# Substitutions in a minibinder against the c-SKI SMAD4-binding domain

The target is a c-SKI SMAD4-binding domain-containing protein from Bilateria.

Target sequence: IVSRESSRVGVVYLHGQPIVSLNMDGKERLCLAQISNTLLKNFSYNEIHNRLRVALGITCVQCTPVQLEVLRKAGAMPSSSRRCGMITKREAERLVHSFLDDVIPPKLPDDFTFRVQHDCGWGCRGAFVPSRYNSSRAKCIKCLICDVYFSPNKFIFHFHKSINSKYNHPDAANFNSWRRHMKLIDEKKQGEIVLNAWEDVKAMFNGGNRRRL

Starting binder sequence: MEAFLAKLTPMDLEHFLFYYRAFQEERRRNGDDDPDTELRFFKIMFEAYLDADEDEFEEFLRNN

Modelled complex:
Amino acid sequence: IVSRESSRVGVVYLHGQPIVSLNMDGKERLCLAQISNTLLKNFSYNEIHNRLRVALGITCVQCTPVQLEVLRKAGAMPSSSRRCGMITKREAERLVHSFLDDVIPPKLPDDFTFRVQHDCGWGCRGAFVPSRYNSSRAKCIKCLICDVYFSPNKFIFHFHKSINSKYNHPDAANFNSWRRHMKLIDEKKQGEIVLNAWEDVKAMFNGGNRRRL
Amino acid sequence: MEAFLAKLTPMDLEHFLFYYRAFQEERRRNGDDDPDTELRFFKIMFEAYLDADEDEFEEFLRNN
Repeated sequence: IVSRESSRVGVVYLHGQPIVSLNMDGKERLCLAQISNTLLKNFSYNEIHNRLRVALGITCVQCTPVQLEVLRKAGAMPSSSRRCGMITKREAERLVHSFLDDVIPPKLPDDFTFRVQHDCGWGCRGAFVPSRYNSSRAKCIKCLICDVYFSPNKFIFHFHKSINSKYNHPDAANFNSWRRHMKLIDEKKQGEIVLNAWEDVKAMFNGGNRRRL
Repeated sequence: MEAFLAKLTPMDLEHFLFYYRAFQEERRRNGDDDPDTELRFFKIMFEAYLDADEDEFEEFLRNN
């Protein structure tokens, strides 16, 4: 089951620092321990993990014992460490930029969109336009039926009845978070660019942690 | 409330009333009489439908 290819070491440069990577489940993932101990050495464990988990919404993949030994032999982590989380290249870029970079992260093309939906009430499908998402109230989602633009918070209350629409009783206890109700259409079929863009917009304006400066 | 409803388009009003009725039914089913629950719901809907921030909501409450 475990492939020998999953134990192969790669290197990704972040801010001139070589960071060891492994292919895990078909994705290149970088050693968080190495990132923390090199690029982010001036920040505490709590700062890094709070930013990563709470602010950026990143979930680490834990290494197997074989993968840990590969990382130790590559010099990515101390021999005394017994755990290492792995994050994708895109997630590592976001984490490092959030601490070290005083420039705005690279933007998606202005016409870039991806499709989202919510199932509240009669539900609705929309096109999320990240370039329009410049505040928590930005009208950045175009309804695919009426072509009207909505903020994410308003979109989850917008619907169109049709013969083929399925009614879902609203969950009143969770009305306060569009992130709980909105999902990416056909998530399993999306490329990494769309998946990363979706994670980015969910992290933006969510507790003020997207401040670069 | 009437001041808030007057600001909505006909489509928005229809959708708001749908959710307001669903919210009230859920509260009845759960026996929820807490006025903070209704205020929290109204804040969410006000901010969403009028693209407003918390300062605007608080000003609305002071004037109404």

Structures and outcomes are computed rather than measured, with effects on binding predicted by scoring modelled interfaces.

## Round 1: p.Met11Lys, p.His15Phe, p.Tyr19Leu, p.Ala52Leu

In silico, this variant's affinity declines relative to the parent sequence, here the starting binder. In the parent's helix 2, Tyr19 hydrogen-bonds to the backbone of target Cys120 and packs against Phe157, Phe159, Pro170 and Phe175, while binder His15 rests on target Phe159. Binder Met11 and the loop residue Ala52 only graze the target. The variant cannot be placed reliably, but losing the tyrosine's ring and hydroxyl is a plausible cost.

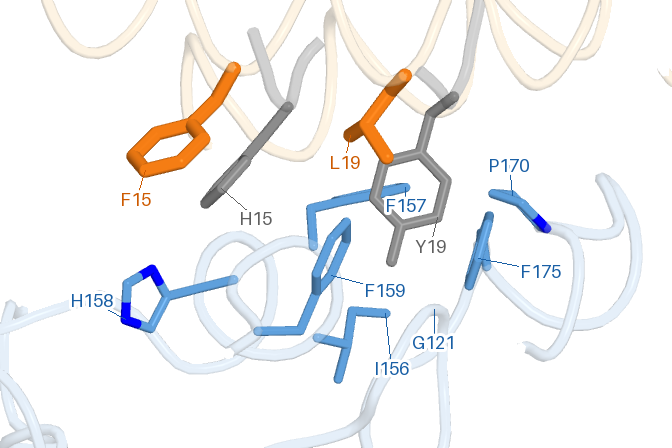
Binder p.Tyr19Leu and p.His15Phe near target Phe157, Phe159 and Pro170, with old side chains gray, new ones orange and target residues blue. These views use one predicted model apiece and draw its polar contacts as dashes; the text counts only contacts that most of the models share.

## Round 2: p.Met11Lys, p.Ala48Gly, p.Tyr49Asn, p.Asp51Gln

With these substitutions, binding is presumably reduced. Ala48 and Tyr49 of binder helix 3 originally lie against target Lys154 and Phe157. In the following loop, Asp51 forms a salt bridge with target Lys139 and a hydrogen bond with Ser151. Removing both a ring and a charge may be too much, though no dependable pose emerges to confirm it.

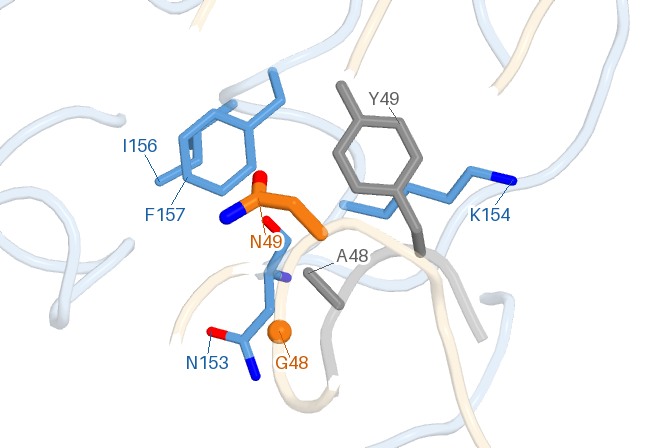
Binder p.Ala48Gly and p.Tyr49Asn, overlaid on the earlier pose, near target Asn153, Lys154 and Phe157.

## Round 3: p.Ala22Phe

Built from the parent sequence, this variant is predicted to bind neither more strongly nor more weakly. Ala22, in helix 2, touches target Pro170, and the phenylalanine also reaches His169. This pose apparently has room for a ring but gains little from it, so the parent stays.

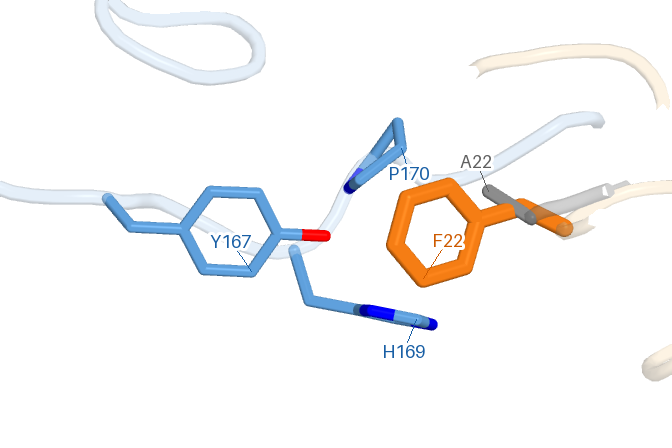
Binder p.Ala22Phe beside target Tyr167, His169 and Pro170.

## Round 4: p.Phe18Lys, p.Ile44Phe

The modelled interaction is weakened in this variant. Phe18 of helix 2 had covered target Gly121, Phe159 and Tyr167, and Ile44 of helix 3 had met target Phe157, Phe175 and Asn176. A charge at the first site or a rigid ring at the second could disturb that packing, but the variant's placement is too uncertain to say.

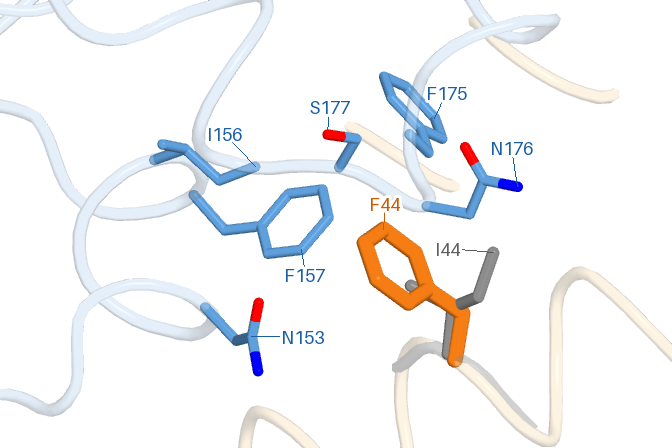
Binder p.Ile44Phe, overlaid on the earlier pose, near target Phe157, Phe175 and Asn176.

## Round 5: p.Phe18Asn

Computed affinity improves, and this variant becomes the parent sequence. Asn18 retains the contact with target Phe159, trades Gly121 and Tyr167 for Trp122 and Lys161, and hydrogen-bonds to that lysine. The binder shifts: its Tyr19 and Ala22 now reach target Tyr167, and its Glu47 backbone bonds to target Asn153. Binder Ile44 leaves target Phe175, and Ala48 leaves Asn153. A short, neutral amide seems to suit this spot, although the repositioning may matter as much as the new bond.

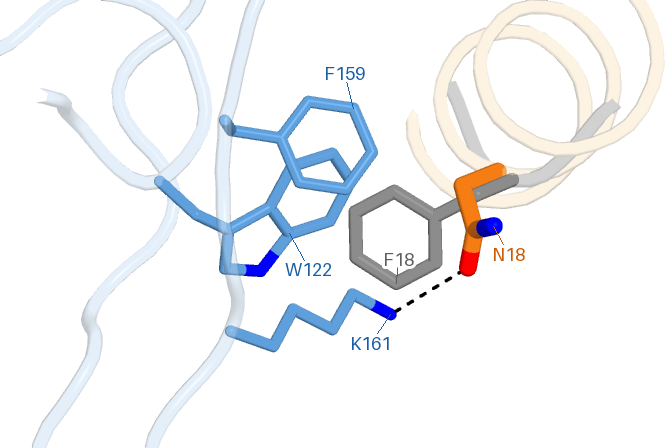
Binder p.Phe18Asn near target Trp122, Phe159 and Lys161, with the old binder overlaid on the new pose.

## Round 6: p.Tyr19Arg, p.Ala22Glu, p.Ala48Leu, p.Glu56Lys

With these applied, predicted binding is sharply reduced, and no credible pose is found. In the parent, Tyr19 nestles among target Gly121, Trp122, Phe157, Phe159, Tyr167 and Pro170, with binder Ala22 against the same tryptophan and tyrosine. Two charges there probably suit the largely nonpolar surface poorly. The variant also adds bulk at binder position 48, beside target Phe157, and reverses the charge of Glu56 in helix 4, which had paired with target Arg137.

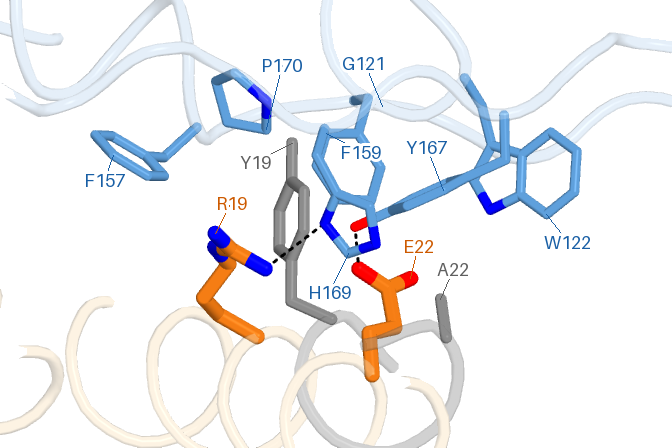
Binder p.Tyr19Arg and p.Ala22Glu near target Trp122, Phe157, Phe159 and Tyr167.

## Round 7: p.Tyr19Val, p.Phe23Gln, p.Ile44Met, p.Ala48Asn

This variant is expected to be a weaker binder than its parent. Helix 2 gives up two rings, the well-packed Tyr19 and Phe23, which lay on target His169. Both helix 3 substitutions affect residues facing target Phe157. Lost aromatic packing is a reasonable suspect, but without a trustworthy pose the effects cannot be separated.

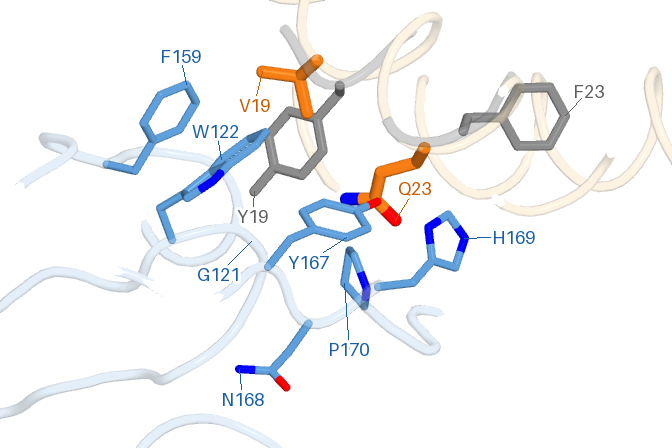
Binder p.Tyr19Val and p.Phe23Gln, overlaid on the earlier pose, near target Trp122, Tyr167 and His169.

## Round 8: p.Ile44Met

The predicted interaction is strengthened, and the substitution is carried forward. Methionine keeps the isoleucine's contacts with target Phe157 and Ala172 and adds Pro170, probably because its flexible, unbranched chain reaches farther. The same substitution was present in round 7, so a poor combination can conceal a useful change.

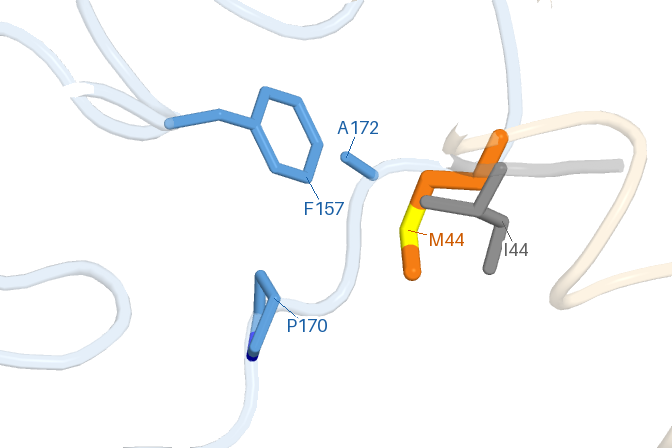
Binder p.Ile44Met beside target Phe157, Pro170 and Ala172.

## Round 9: p.Ala48Gly, p.Tyr49Phe

In silico, affinity rises, and both substitutions join the parent sequence. Binder Ala48 had packed on target Phe157, and Tyr49 on Lys154, whereas their replacements only brush this region. The gains lie elsewhere: binder His15 now hydrogen-bonds to target His158, and binder Asp51 to target Asn153. Trimming helix 3 may let the binder settle closer, though neither substitution is tested alone.

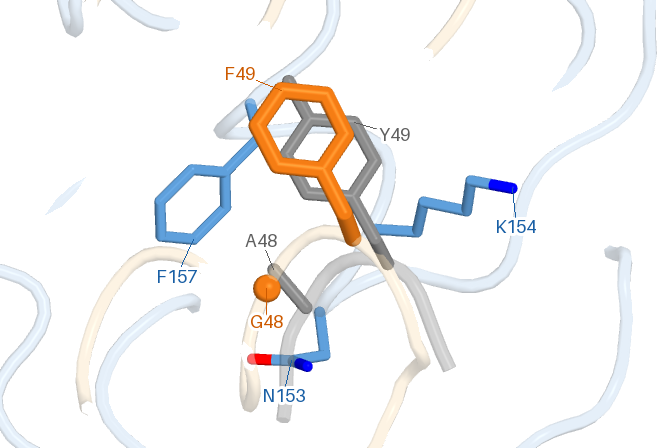
Binder p.Ala48Gly and p.Tyr49Phe near target Asn153, Lys154 and Phe157.

## Round 10: p.Leu5Ile, p.Glu47Ile, p.Asp53Thr, p.Glu54Asp

Binding is presumably enhanced, and all four are carried forward. Ile47, in helix 3, preserves the backbone hydrogen bond to target Asn153 and adds packing on Asn174 and Phe175. In the binder's loop, Thr53 surrenders the aspartate's salt bridge with target Arg137. Asp54 of helix 4 now skims target Ala173 and Asn174, while position 5 of helix 1 still has no steady contact.

Binder Met44 also gains target His169, and binder Asp51 gains Lys154. The new hydrophobic surface at position 47 is an attractive explanation, but credit belongs to the set.

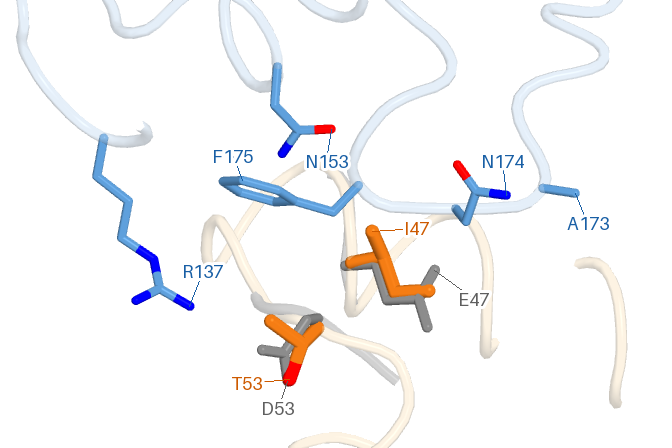
Binder p.Glu47Ile and p.Asp53Thr near target Arg137, Asn153, Asn174 and Phe175.

## Round 11: p.Asp51Thr

This variant is modelled as much the weaker binder. Asp51 hydrogen-bonds to target Ser151 and Asn153, bonds through its backbone to Arg137, and packs against Arg137, Lys154 and Phe175. Threonine holds on to Arg137 and Ser151 but loses the rest, and binder Ala22 and Met44 each shed a contact. A carboxylate probably fits best because it accepts several hydrogen bonds between two basic residues.

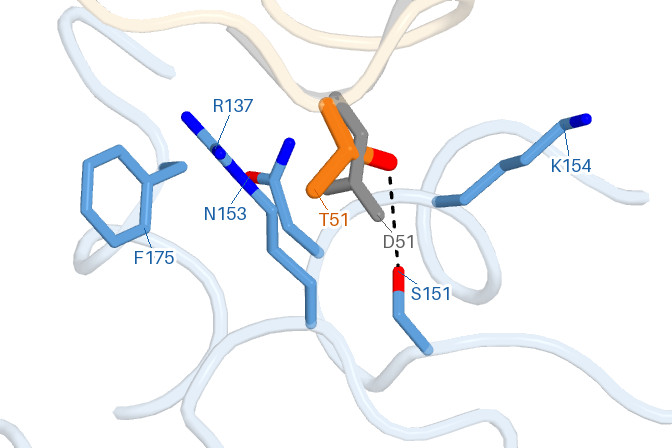
Binder p.Asp51Thr among target Arg137, Ser151, Asn153, Lys154 and Phe175.

## Round 12: p.Leu50Met

The computed interaction is preserved, and the parent sequence is unchanged. Neither side chain at this helix 3 position engages the target consistently. Binder Ile47 loses its contact with target Phe175, at no evident cost.

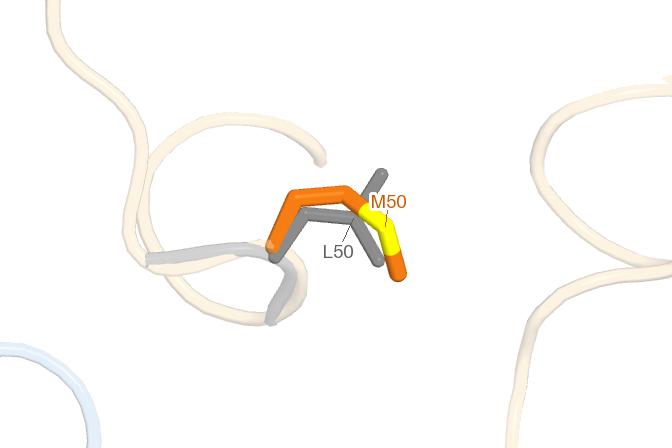
Binder p.Leu50Met, with no target residue close enough to be drawn.

## Round 13: p.His15Ala, p.Tyr19Leu, p.Asp54Leu, p.Glu56Asp

Predicted affinity falls far below the parent's. Ala15 still touches target Phe159 but lacks the histidine's hydrogen bonds to His158 and the Phe159 backbone. Leu19 reaches only Trp122 and Phe159 of the tyrosine's pocket and loses its bond to the target Phe157 backbone. Binder Leu54 and Asp56 make no steady contact, so the salt bridge to target Arg137 goes too. Binder Phe23 picks up target His169, but that evidently cannot offset so many losses.

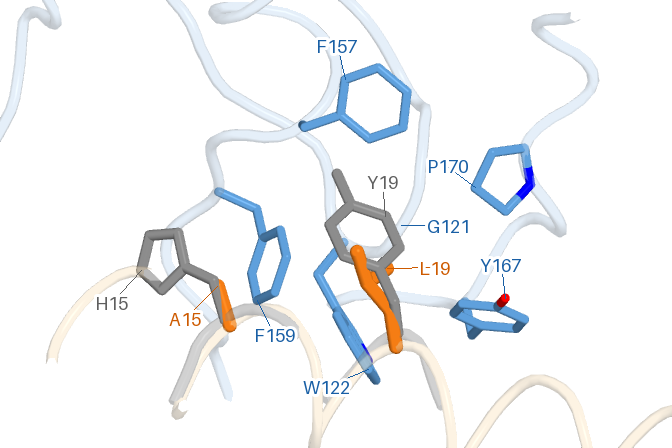
Binder p.Tyr19Leu and p.His15Ala near target Trp122, Phe157 and Phe159, with the old binder overlaid on the new pose.

## Round 14: p.Asp51Leu

With this substitution, binding is expected to be greatly reduced. Leucine keeps the backbone bond to target Arg137 and packs on Lys154 and Phe175, but its side chain cannot hydrogen-bond to Ser151 or Asn153. Binder Ile47 also loses its grip on target Asn153, Asn174 and Phe175. Taken with the threonine result, this suggests that filling the space is no substitute for aspartate's polar interactions.

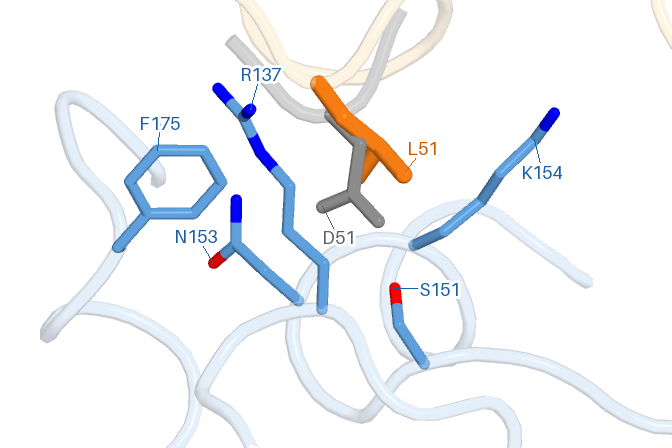
Binder p.Asp51Leu among target Arg137, Ser151, Asn153, Lys154 and Phe175.

## Round 15: p.Asn18Arg, p.Tyr19Arg, p.Phe49Tyr, p.Asp54Glu

This variant is predicted to bind far more weakly and has no well-defined pose. Binder positions 49 and 54, both lightly engaged, revert to their starting residues. The arginines seem likelier causes, since one replaces the hydrogen-bond partner of target Lys161 with a like charge and the other removes the tyrosine from its aromatic pocket.

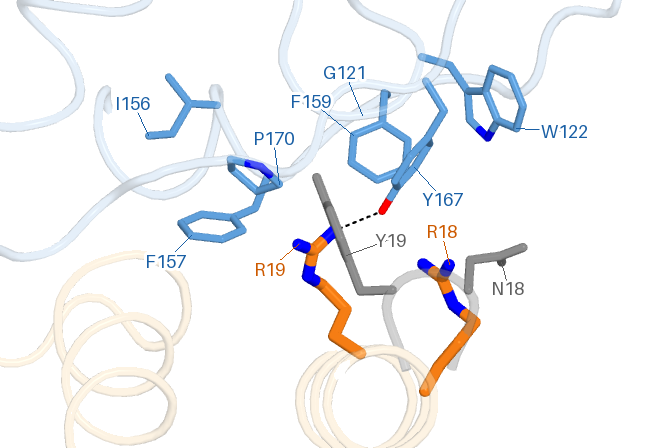
Binder p.Tyr19Arg and p.Asn18Arg near target Trp122, Phe157, Phe159 and Tyr167.

## Round 16: p.Tyr19Phe, p.Ala22Leu, p.Gly48Arg, p.Glu56Phe

The modelled interaction is severely weakened. Phe19 lacks the hydroxyl to bond with the target Phe157 backbone, and Phe56 cannot form a salt bridge with target Arg137. Arg48 brings bulk and positive charge near target Lys154, while Leu22 enlarges a residue facing target Trp122 and Tyr167. With the placement unresolved, this says little about the hydroxyl alone.

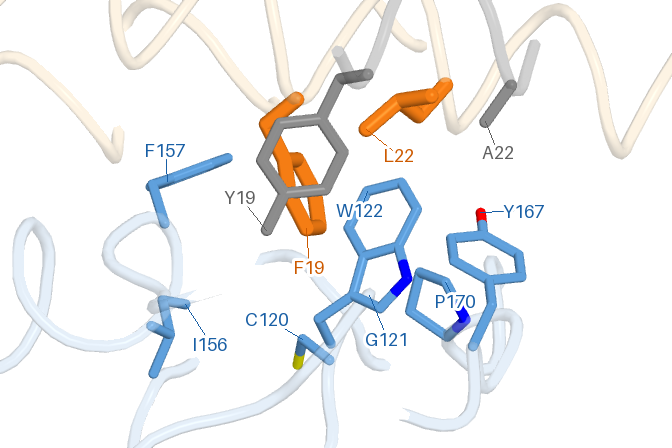
Binder p.Tyr19Phe and p.Ala22Leu near target Trp122, Phe157 and Tyr167.

## Round 17: p.Ile47Leu, p.Gly48Asp

In silico, affinity drops steeply, and the variant finds no convincing pose. Leucine reshapes the side chain that lay on target Asn174 and Phe175, while aspartate puts a carboxylate where glycine just cleared target Asn153, Lys154 and Phe157. Crowding at position 48 would fit rounds 6, 7 and 16, although the leucine may also contribute.

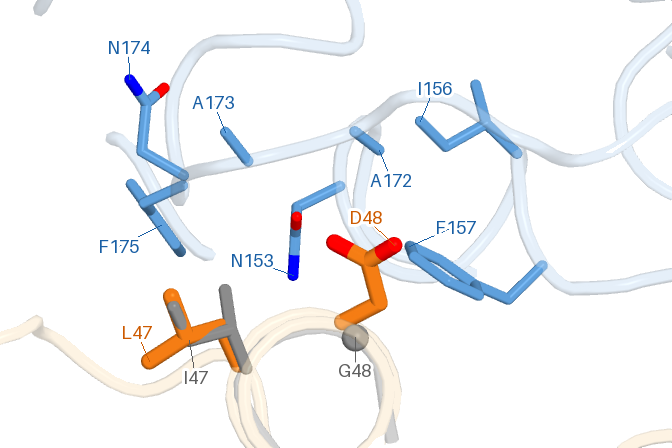
Binder p.Ile47Leu and p.Gly48Asp, overlaid on the earlier pose, near target Asn153, Phe157 and Phe175.

## Round 18: p.His15Gln

Binding is presumably maintained, and the parent sequence stands. Glutamine reproduces the histidine's packing on target His158 and Phe159 and both hydrogen bonds, although binder Asp51 loses some packing. Polar groups with the right reach seem to matter more here than the ring.

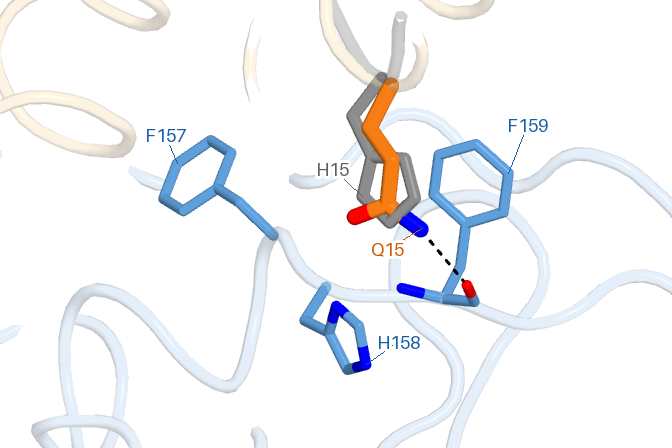
Binder p.His15Gln beside target Phe157, His158 and Phe159.

## The resulting design

The best design is the round 10 variant, carrying p.Leu5Ile, p.Phe18Asn, p.Ile44Met, p.Glu47Ile, p.Ala48Gly, p.Tyr49Phe, p.Asp53Thr and p.Glu54Asp. It is predicted to bind far better than the starting binder, with a confidently modelled interface.

Final binder sequence: MEAFIAKLTPMDLEHFLNYYRAFQEERRRNGDDDPDTELRFFKMMFIGFLDATDDEFEEFLRNN

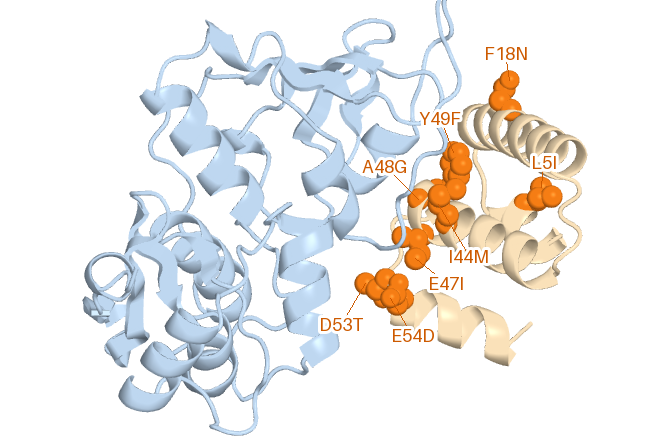
The final complex, with the target pale blue, the binder pale orange and side chains that differ from the start as orange spheres.

## What this target wants from a binder

The predictions favor nonpolar packing on the target's aromatic surface, bordered by hydrogen bonds. In binder helix 2, Tyr19 fills the pocket around target Trp122, Phe157, Phe159 and Tyr167. Every variant replacing it fares worse, though all carry other changes. Beside it, the models favor asparagine at 18 for target Lys161, and histidine or glutamine at 15 for target His158 and Phe159.

In helix 3, they favor flexible methionine at 44, which joins Met45 on target Phe157. Isoleucine at 47, glycine at 48 and phenylalanine at 49 are supported only in combination. On the polar side, Asp51 has the clearest individual support, bonding to target Ser151 and Asn153. The final model also retains salt bridges from binder Asp12 to target Lys154 and from binder Glu56 to target Arg137.

Above all, the predictions argue against replacing Asp51. More tentatively, they disfavor positive charge at binder positions 18 and 19, anything larger than alanine at 48, and loss of the Glu56 salt bridge.